Designing a minibinder against MraZ

The target is the transcriptional regulator MraZ from Cytophagales: MGIFSGRYECKVDPKGRLALPARIKAAIPDSNGDTLVLRHGDDGCLALYPHVEFNKLLNQVNSLSDRDPLHRKIKRAFFEGMTEVELDSAGRFLIPKTFLQAAGIDKDASVNGMGSYVEIWNPDKYTANKIDDNDELTTLMDQNIL

The starting design is an 89-residue minibinder: SSKREEFIEAAKEILEALKKGESPKENQEKLLPLLEEIAETFKGNPNIAGAAENLYALVKNLPKDQTEDELREDVMFDLEILIEFLERQ

Modelled complex:
């Protein structure tokens, strides 16, 4: 299991913790250790990365020039919008309240595999954003992957 | 099905024991095999299987940095989720 896949209905507990589905946890690279990187995702979700995948994005951000005022603003916002989270022995991690609020996540969350990383959604927002028609998916893949 | 109903009944019995003050450790020997059987029986349902697997990990490891009361609350929370998912069928 090296690929994050599937959609899981999860709950956020009263302490703000979310338990990763076992199948998602099993796909985390063995070399990753117990921490993951949480950031604000595109489209109003949260994104959760193993370090090897997050480092690809980090390398792009670090290539920006510290001498450019706009690039410095981008870097400040990027690093402000991310945090490391630690998995406990039961596969749970704390989602900071500001991240939950920004994503509109209360008690219910949709955890979705995205191949190399994971998204965490407000379930209603996820449903409003998903492609759930296989013919539409096939058409969009033809238009965008070839 | 009668198997799903048996699982719900067993899970609710353990939930009631926890509500009465029994520790998660006292119930570990009942919970672990029940959760394995639920996860295998419902392996085609990721919500049920996932809830069973998550509770299994919590009960198997019983995190040392939590008090017995905190563990009881966490196990009860996860067990209620599993029962909810089982009852939706």
């Amino acid at each position: 299991m090296g690929i994050f896949s599937g959609r899981y209905e999860c709950k956020v507990d009263p302490k703000g913790r979310l338990a990763l589905p076992a199948r998602i946890k099993a796909a985390i690279p063995d070399s990753n250790g117990d921490t993951l990187v949480l950031r604000h995702g595109d489209d109003g979700c949260l994104a959760l990365y193993p370090h090897v995948e997050f480092n690809k994005l980090l390398n792009q951000v670090n290539s920006l020039s510290d001498r450019d005022p706009l690039h410095r603003k981008i870097k400040r916002a990027f690093f402000e919008g991310m945090t490391e989270v630690e998995l406990d022995s039961a596969g749970r991690f704390l989602i900071p309240k500001t991240f939950l609020q920004a994503a509109g996540i209360d008690k219910d969350a949709s955890v979705n595999g995205m191949g190399s990383y994971v998204e965490i959604w407000n379930p209603d927002k996820y449903t409003a954003n998903k492609i759930d028609d296989n013919d539409e998916l096939t058409t969009l893949m033809d238009q965008n992957i070839l | 099905s009668s198997k799903r109903e048996e699982f719900i009944e067993a899970a609710k019995e353990i939930l009631e024991a926890l509500k009465k003050g029994e520790s998660p450790k006292e119930n570990q020997e009942k919970l672990l095999p029940l959760l394995e059987e639920i996860a295998e029986t419902f392996k085609g349902n990721p919500n049920i299987a996932g809830a069973a697997e998550n509770l299994y990990a919590l009960v198997k490891n019983l995190p040392k940095d939590q008090t017995e009361d905190e563990l009881r609350e966490d196990v009860m929370f996860d067990l209620e989720i599993l029962i909810e998912f089982l009852e939706r069928q």

All structures and binding outcomes described here are computed predictions, not measurements.

What happens when the binder receives Asn54Arg/Phe77Asn?

Result: Predicted affinity decreases sharply, and no reliable bound structure emerges. In the starting design, Asn54 on helix 3 rests against target Ala19, while Phe77 on helix 4 covers target Lys11, Asp13 and Pro14. Arginine may crowd the first site, and asparagine probably cannot replace the ring's broad surface.

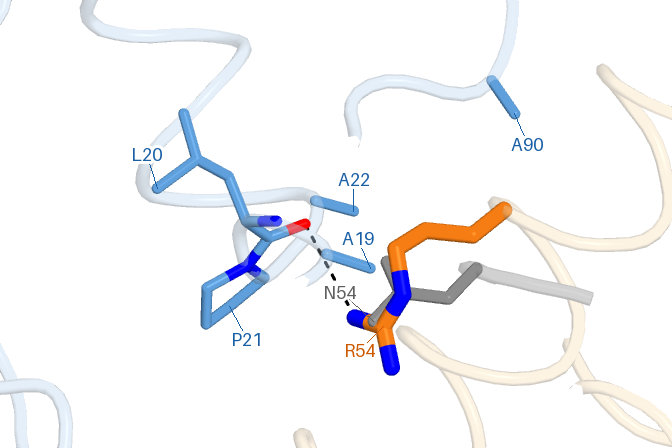
Asn54Arg, with the old side chain in gray, the new in orange and target residues, including Ala19 and Ala22, in blue. Dashes in these pictures mark polar contacts in a single prediction; the text follows the consensus of the predictions, so the two can differ.

How does Pro46Trp/Asn47Ile on helix 3 fare?

Result: The modelled interaction gets much weaker, and the binder's placement becomes uncertain. Pro46 originally touches target Tyr8, and Asn47 hydrogen bonds to the backbone of target Glu9. Isoleucine's side chain cannot make that bond, and tryptophan may be too bulky.

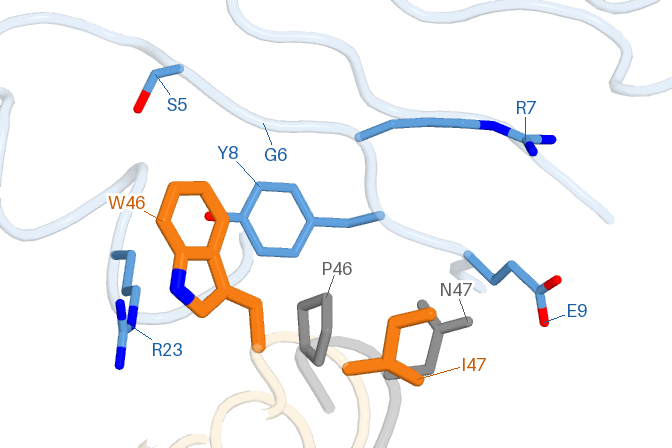
Pro46Trp/Asn47Ile beside target Tyr8 and Glu9.

What does Asp74Val/Phe77Asn do on helix 4?

Result: It is predicted to weaken binding greatly, leaving no dependable complex. Valine removes the charge with which Asp74 forms salt bridges to target Arg17 and Arg92, and the Phe77 ring is lost again. Either loss could be responsible.

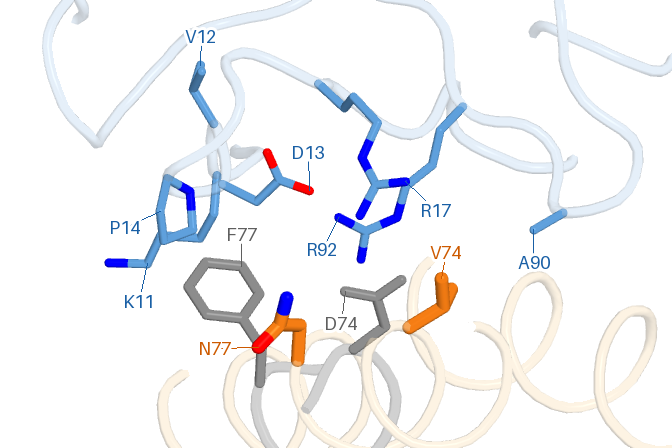
Asp74Val/Phe77Asn with target Lys11, Asp13, Pro14, Arg17 and Arg92.

What follows from Glu53Arg/Asn54Ser/Glu84Arg, spanning helices 3 and 4?

Result: This mutant is computed to be highly unfavorable and cannot be placed reliably. Glu53 normally pairs with target Arg23, and Glu84 with target Lys11. Arginines plausibly turn both attractions into repulsions, while serine shortens the side chain beside target Ala19.

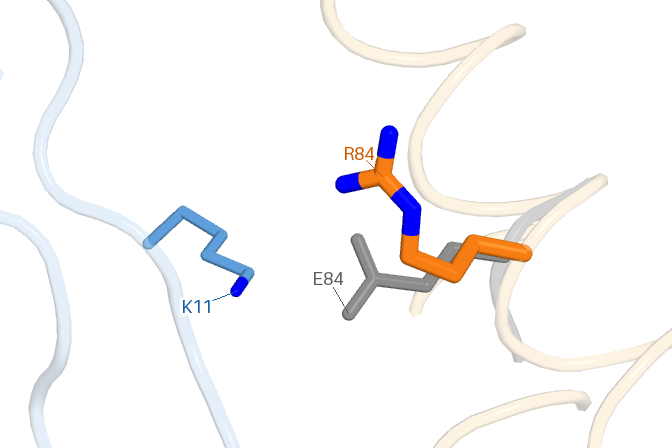
Glu84Arg near target Lys11, laid onto the starting design's pose.

How does the binder respond to Ala51Lys/Asn54Asp/Ile81Asp?

Result: Predicted affinity decreases. Unlike alanine, Lys51 on helix 3 hydrogen bonds to the backbone of target Glu9. Position 54 trades target Ala19 for Ala22, and Asp81 on helix 4 still touches target Lys11. However, binder Pro46, Asn47 and Glu53 lose packing, which may outweigh the gains.

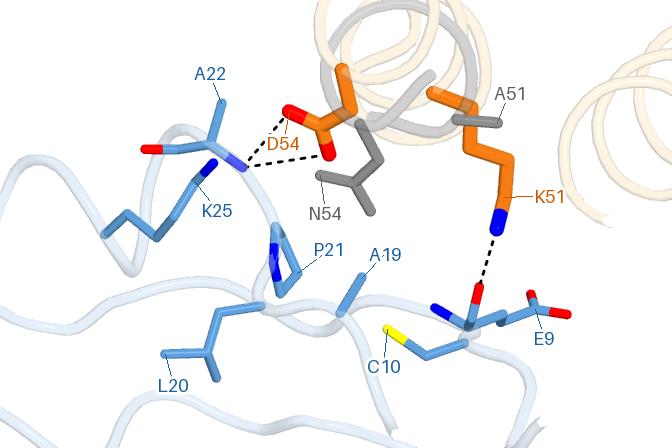
Ala51Lys/Asn54Asp with target Glu9, Ala19 and Ala22.

What about Ala57Met/Pro63Trp/Glu70Lys, in helix 3, the following loop and helix 4?

Result: The modelled interaction gets far weaker, with no clear docking arrangement. Ala57 sits against target Ala90, Pro63 grazes target Ser89 and Arg92, and Glu70 just reaches target Lys15. The larger residues may not fit, and the two lysines may repel.

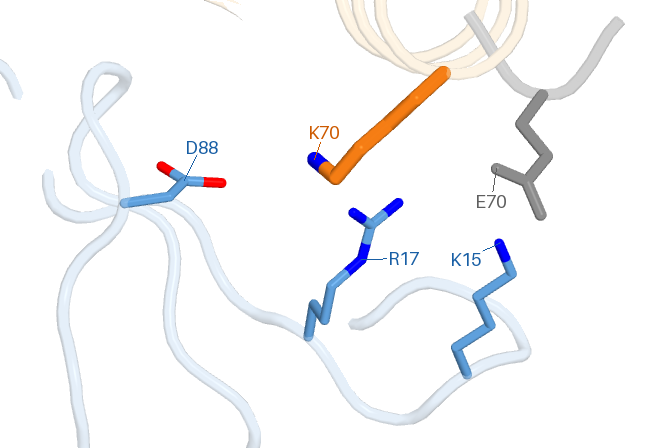
Glu70Lys near target Lys15, Arg17 and Asp88.

Which way does Asn47Glu/Gln66His/Phe85Trp move the prediction?

Result: Predicted affinity decreases steeply. The swaps alter the hydrogen bond donor Asn47, the loop residue Gln66, which bonds to target Arg92, and Phe85 on helix 4, which lies against target Glu9. Glutamate beside target Glu9 could be repulsive, but the structure is too uncertain to tell.

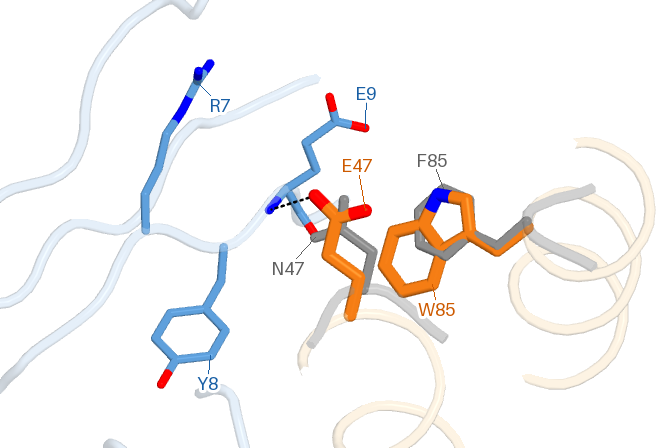
Asn47Glu/Phe85Trp with target Arg7, Tyr8 and Glu9.

What is the effect of Glu53Tyr/Asp74Glu?

Result: The pair is computed to be very unfavorable and yields no trustworthy complex. Tyrosine gives up the salt bridge to target Arg23. Glu74 keeps its charge, but its extra length may fit poorly among target Arg17, Arg92 and Asp13.

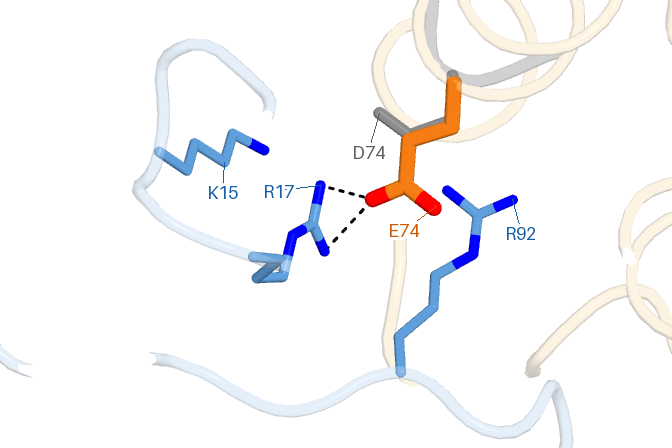
Asp74Glu with target Lys15, Arg17 and Arg92.

How does Asn61Trp/Glu70Phe compare with the start?

Result: It is predicted to weaken binding severely, leaving the bound geometry unresolved. Asn61 on helix 3 originally touches target Ser89 and hydrogen bonds to its backbone. Tryptophan may crowd that loop, while Phe70 removes a negative charge near target Lys15.

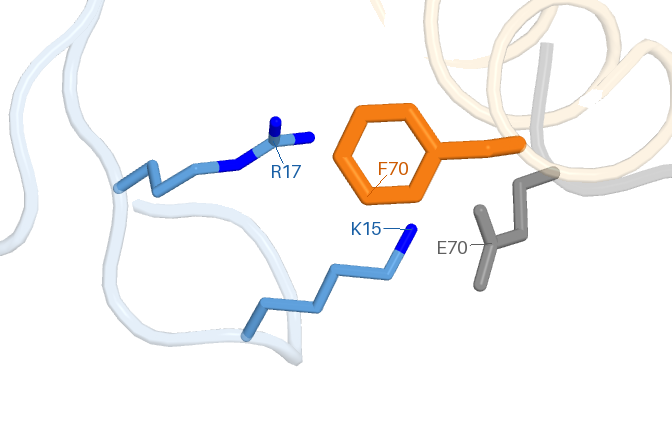
Glu70Phe near target Lys15 and Arg17.

And Asn61Leu/Gln66Ser/Phe85Lys?

Result: Predicted affinity decreases greatly, and the binder has no well-defined position. Leucine lacks a polar group for target Ser89, serine may fall short of target Arg92, and lysine removes the ring against target Glu9. Their separate effects are unknown.

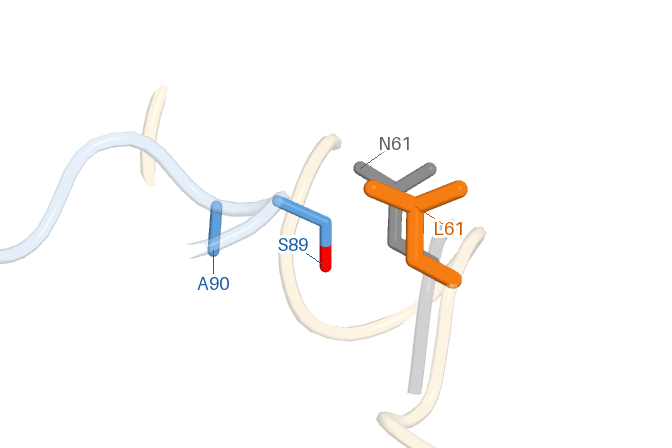
Asn61Leu beside target Ser89 and Ala90.

What comes of Asn61Asp/Ile81Asn/Phe85Met?

Result: The modelled interaction gets weaker. Asp61 loses target Ser89, Met85 only brushes target Glu9, and Asn81 stays against target Lys11. Binder Asn54 gains a hydrogen bond to the backbone of target Leu20, apparently too little to compensate.

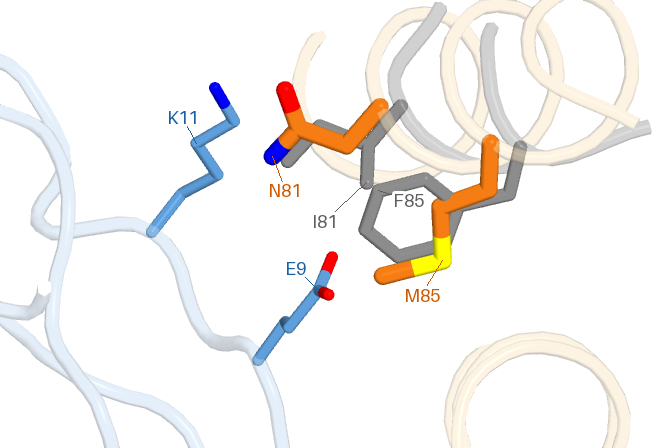
Ile81Asn/Phe85Met with target Glu9 and Lys11.

Where does Gln66Arg/Phe85Arg/Arg88Lys lead?

Result: It is computed to be strongly unfavorable, with no credible bound arrangement. Arg66 puts a positive charge where glutamine bonds to target Arg92, which suggests repulsion. The other swaps alter both the ring and the salt bridge that helix 4 offers target Glu9.

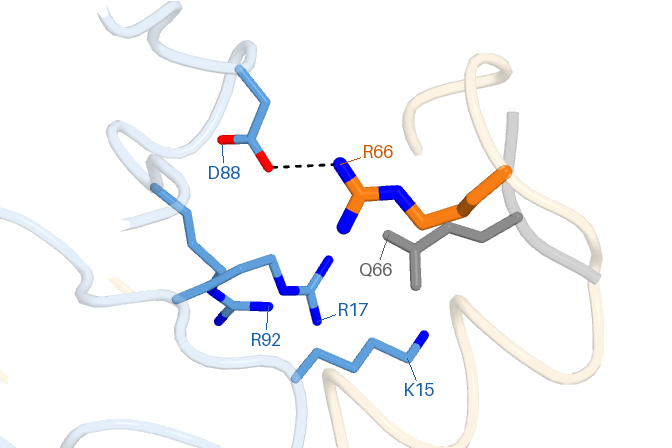
Gln66Arg with target Arg17, Asp88 and Arg92.

What happens with Ile38Val/Asp78Tyr, on helices 2 and 4?

Result: Predicted affinity increases, and this mutant replaces the start as the running best. Asp78 makes no lasting contact, whereas Tyr78 lies against target Ala19 and Arg92. Position 38 stays out of contact, so the ring's added packing is the likelier cause, though neither swap is tested alone.

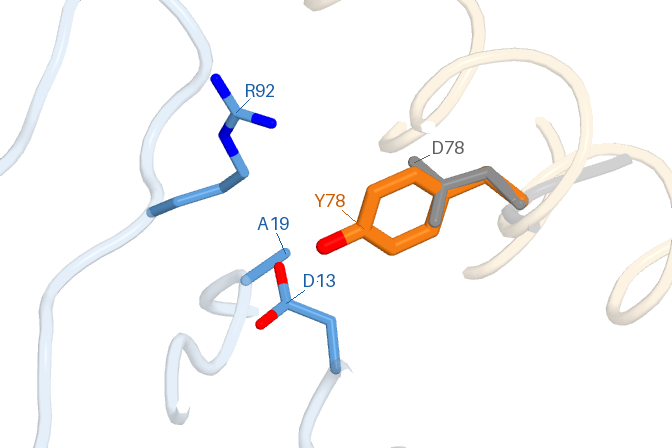
Asp78Tyr with target Asp13, Ala19 and Arg92.

On that background, what does Arg4Lys/Leu31Phe/Ala51Gln do?

Result: It is predicted to weaken binding. These positions, on helices 1, 2 and 3, have no stable target contact before or after. Binder Asn54 exchanges packing on target Ala19 for a bond to the backbone of target Leu20, but the contacts do not clearly explain the decline.

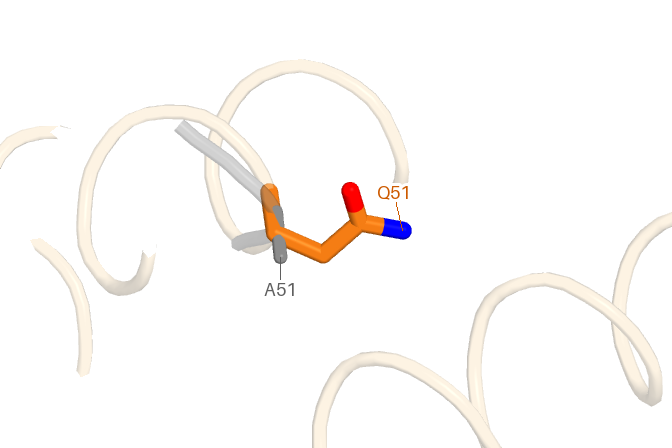
Ala51Gln, with no target residue close enough to draw.

How does Leu55Ile/Leu58Val/Ile81Phe, on helices 3 and 4, turn out?

Result: The modelled interaction gets much stronger, and all three swaps join the running best. The binder shifts, with position 58 moving from target Ala90 to Ala19 and Phe81 reaching target Cys10 as well as Lys11. Position 55 remains without steady contact.

Binder Asn54 now touches target Pro21 and bonds to the backbone of target Ala22, while the backbone of binder Asn61 bonds to target Ser89. Binder Pro46, Asn47 and Glu53 lose contacts. The swaps together seem to seat the helices better.

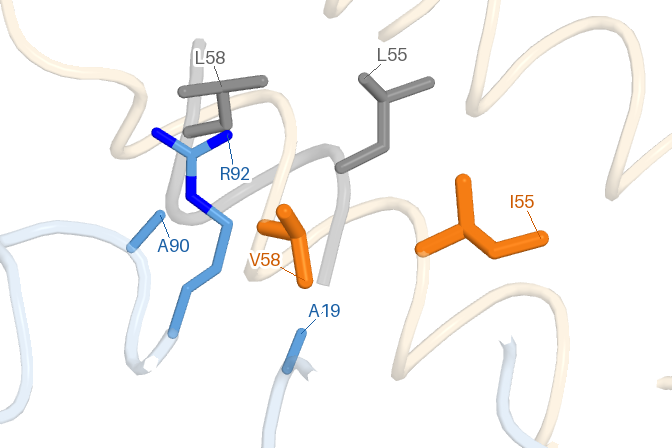
Leu55Ile/Leu58Val with target Ala19, Ala90 and Arg92.

What does Leu62Phe/Asp74Glu/Phe77Asp do to this running best?

Result: Predicted affinity decreases sharply, and no reliable complex is found. Loop residue Leu62 only skims target Ser89, Ala90 and Arg92 beforehand. Asp77 replaces a ring with a negative charge beside target Asp13, and the longer Glu74 might add to the repulsion.

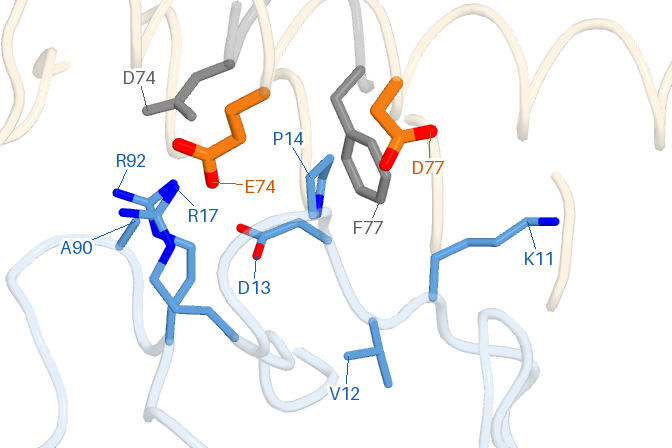
Asp74Glu/Phe77Asp laid onto the earlier design's pose, near target Asp13, Pro14, Arg17 and Arg92.

What about Asn54Ile/Ala57Met/Asp74Trp?

Result: The combination is computed to be very unfavorable. Trp74 bonds to target Asp13 and touches target Arg92, but the salt bridges are gone. Ile54 trades target Pro21 and Ala22 for Ala19, and Met57 meets target Ala90. The binder shifts, and its Asn61 loses its backbone bonds. New packing apparently cannot replace these polar interactions.

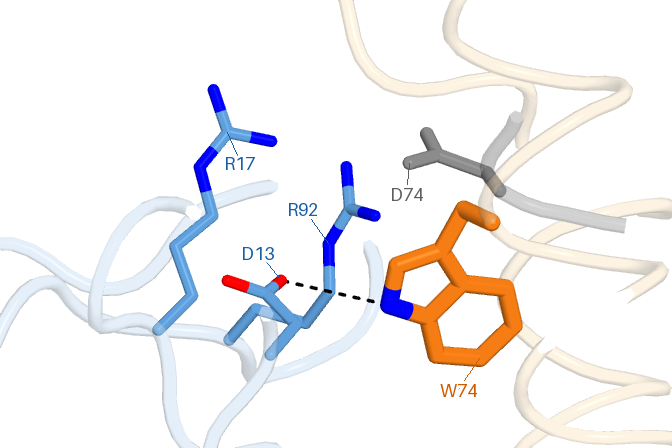
Asp74Trp with target Asp13, Arg17 and Arg92.

How does Asn47Lys/Ala57Glu/Phe81Asp fare?

Result: The modelled interaction gets far weaker, and its geometry is uncertain. In the running best, Asn47 has no steady partner and Ala57 hardly reaches target Ala22. Losing the Phe81 ring from target Cys10 and Lys11 is therefore a plausible cause.

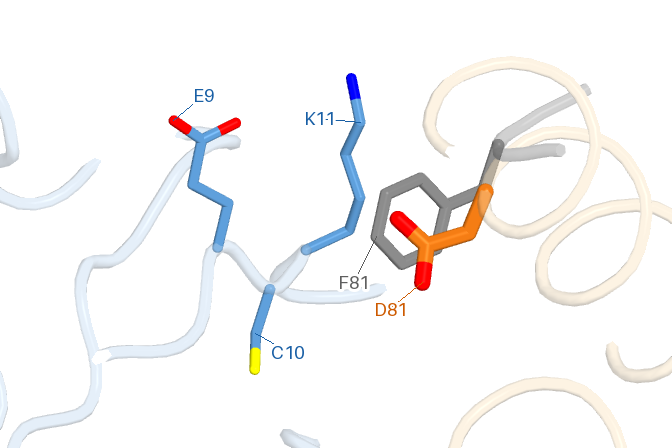
Phe81Asp beside target Glu9, Cys10 and Lys11.

What follows from Asn61Leu/Glu70Tyr/Phe81Gln?

Result: This mutant is predicted to weaken binding greatly, without a dependable structure. Glutamine removes the same ring, leucine may disturb the close approach to target Ser89 and Ala90, and tyrosine removes the charge near target Lys15.

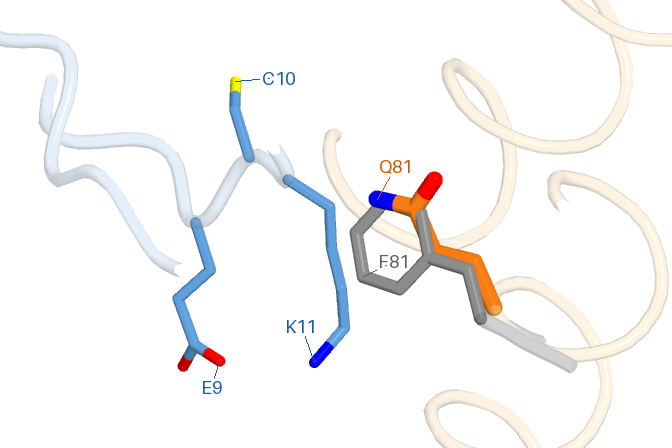
Phe81Gln beside target Glu9, Cys10 and Lys11.

The best design overall carries Ile38Val/Leu55Ile/Leu58Val/Asp78Tyr/Ile81Phe, with a confidently modelled interface and much higher predicted affinity than the start: SSKREEFIEAAKEILEALKKGESPKENQEKLLPLLEEVAETFKGNPNIAGAAENIYAVVKNLPKDQTEDELREDVMFYLEFLIEFLERQ

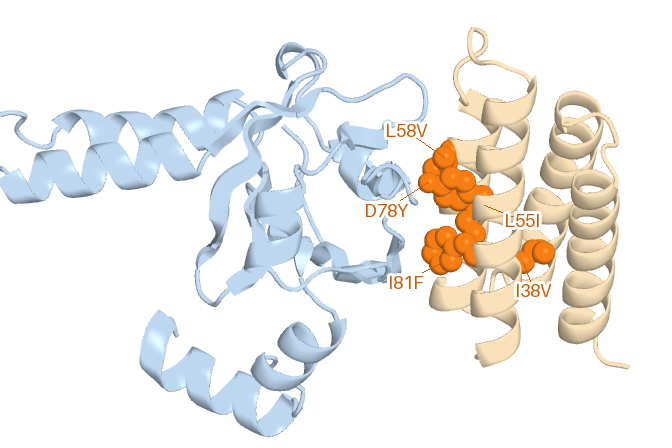
The final complex, with the target pale blue, the binder pale orange and side chains that differ from the start as orange spheres.

The predictions favor a binder that meets MraZ through helices 3 and 4. On helix 4, they favor aromatic rings: Phe77 against target Lys11, Asp13 and Pro14, Phe81 against target Cys10 and Lys11, and Phe85 against target Glu9. Complementary charges accompany them, with Asp74 facing target Arg17 and Arg92, Glu84 facing target Lys11, and Arg88 facing target Glu9. Tyr78 arrives with a predicted gain, although it is not among the final design's main contacts.

On helix 3, the predictions favor compact, nonpolar Val58 against target Ala19, with asparagine at 54 for target Pro21 and Ala22 and at 61 for target Ser89 and Ala90. They disfavor mutants that put polar residues at 77 or 81, replace Asp74, reverse paired charges or add bulk at 57 and 61. Because every mutant combines swaps, these preferences for individual positions remain inferences.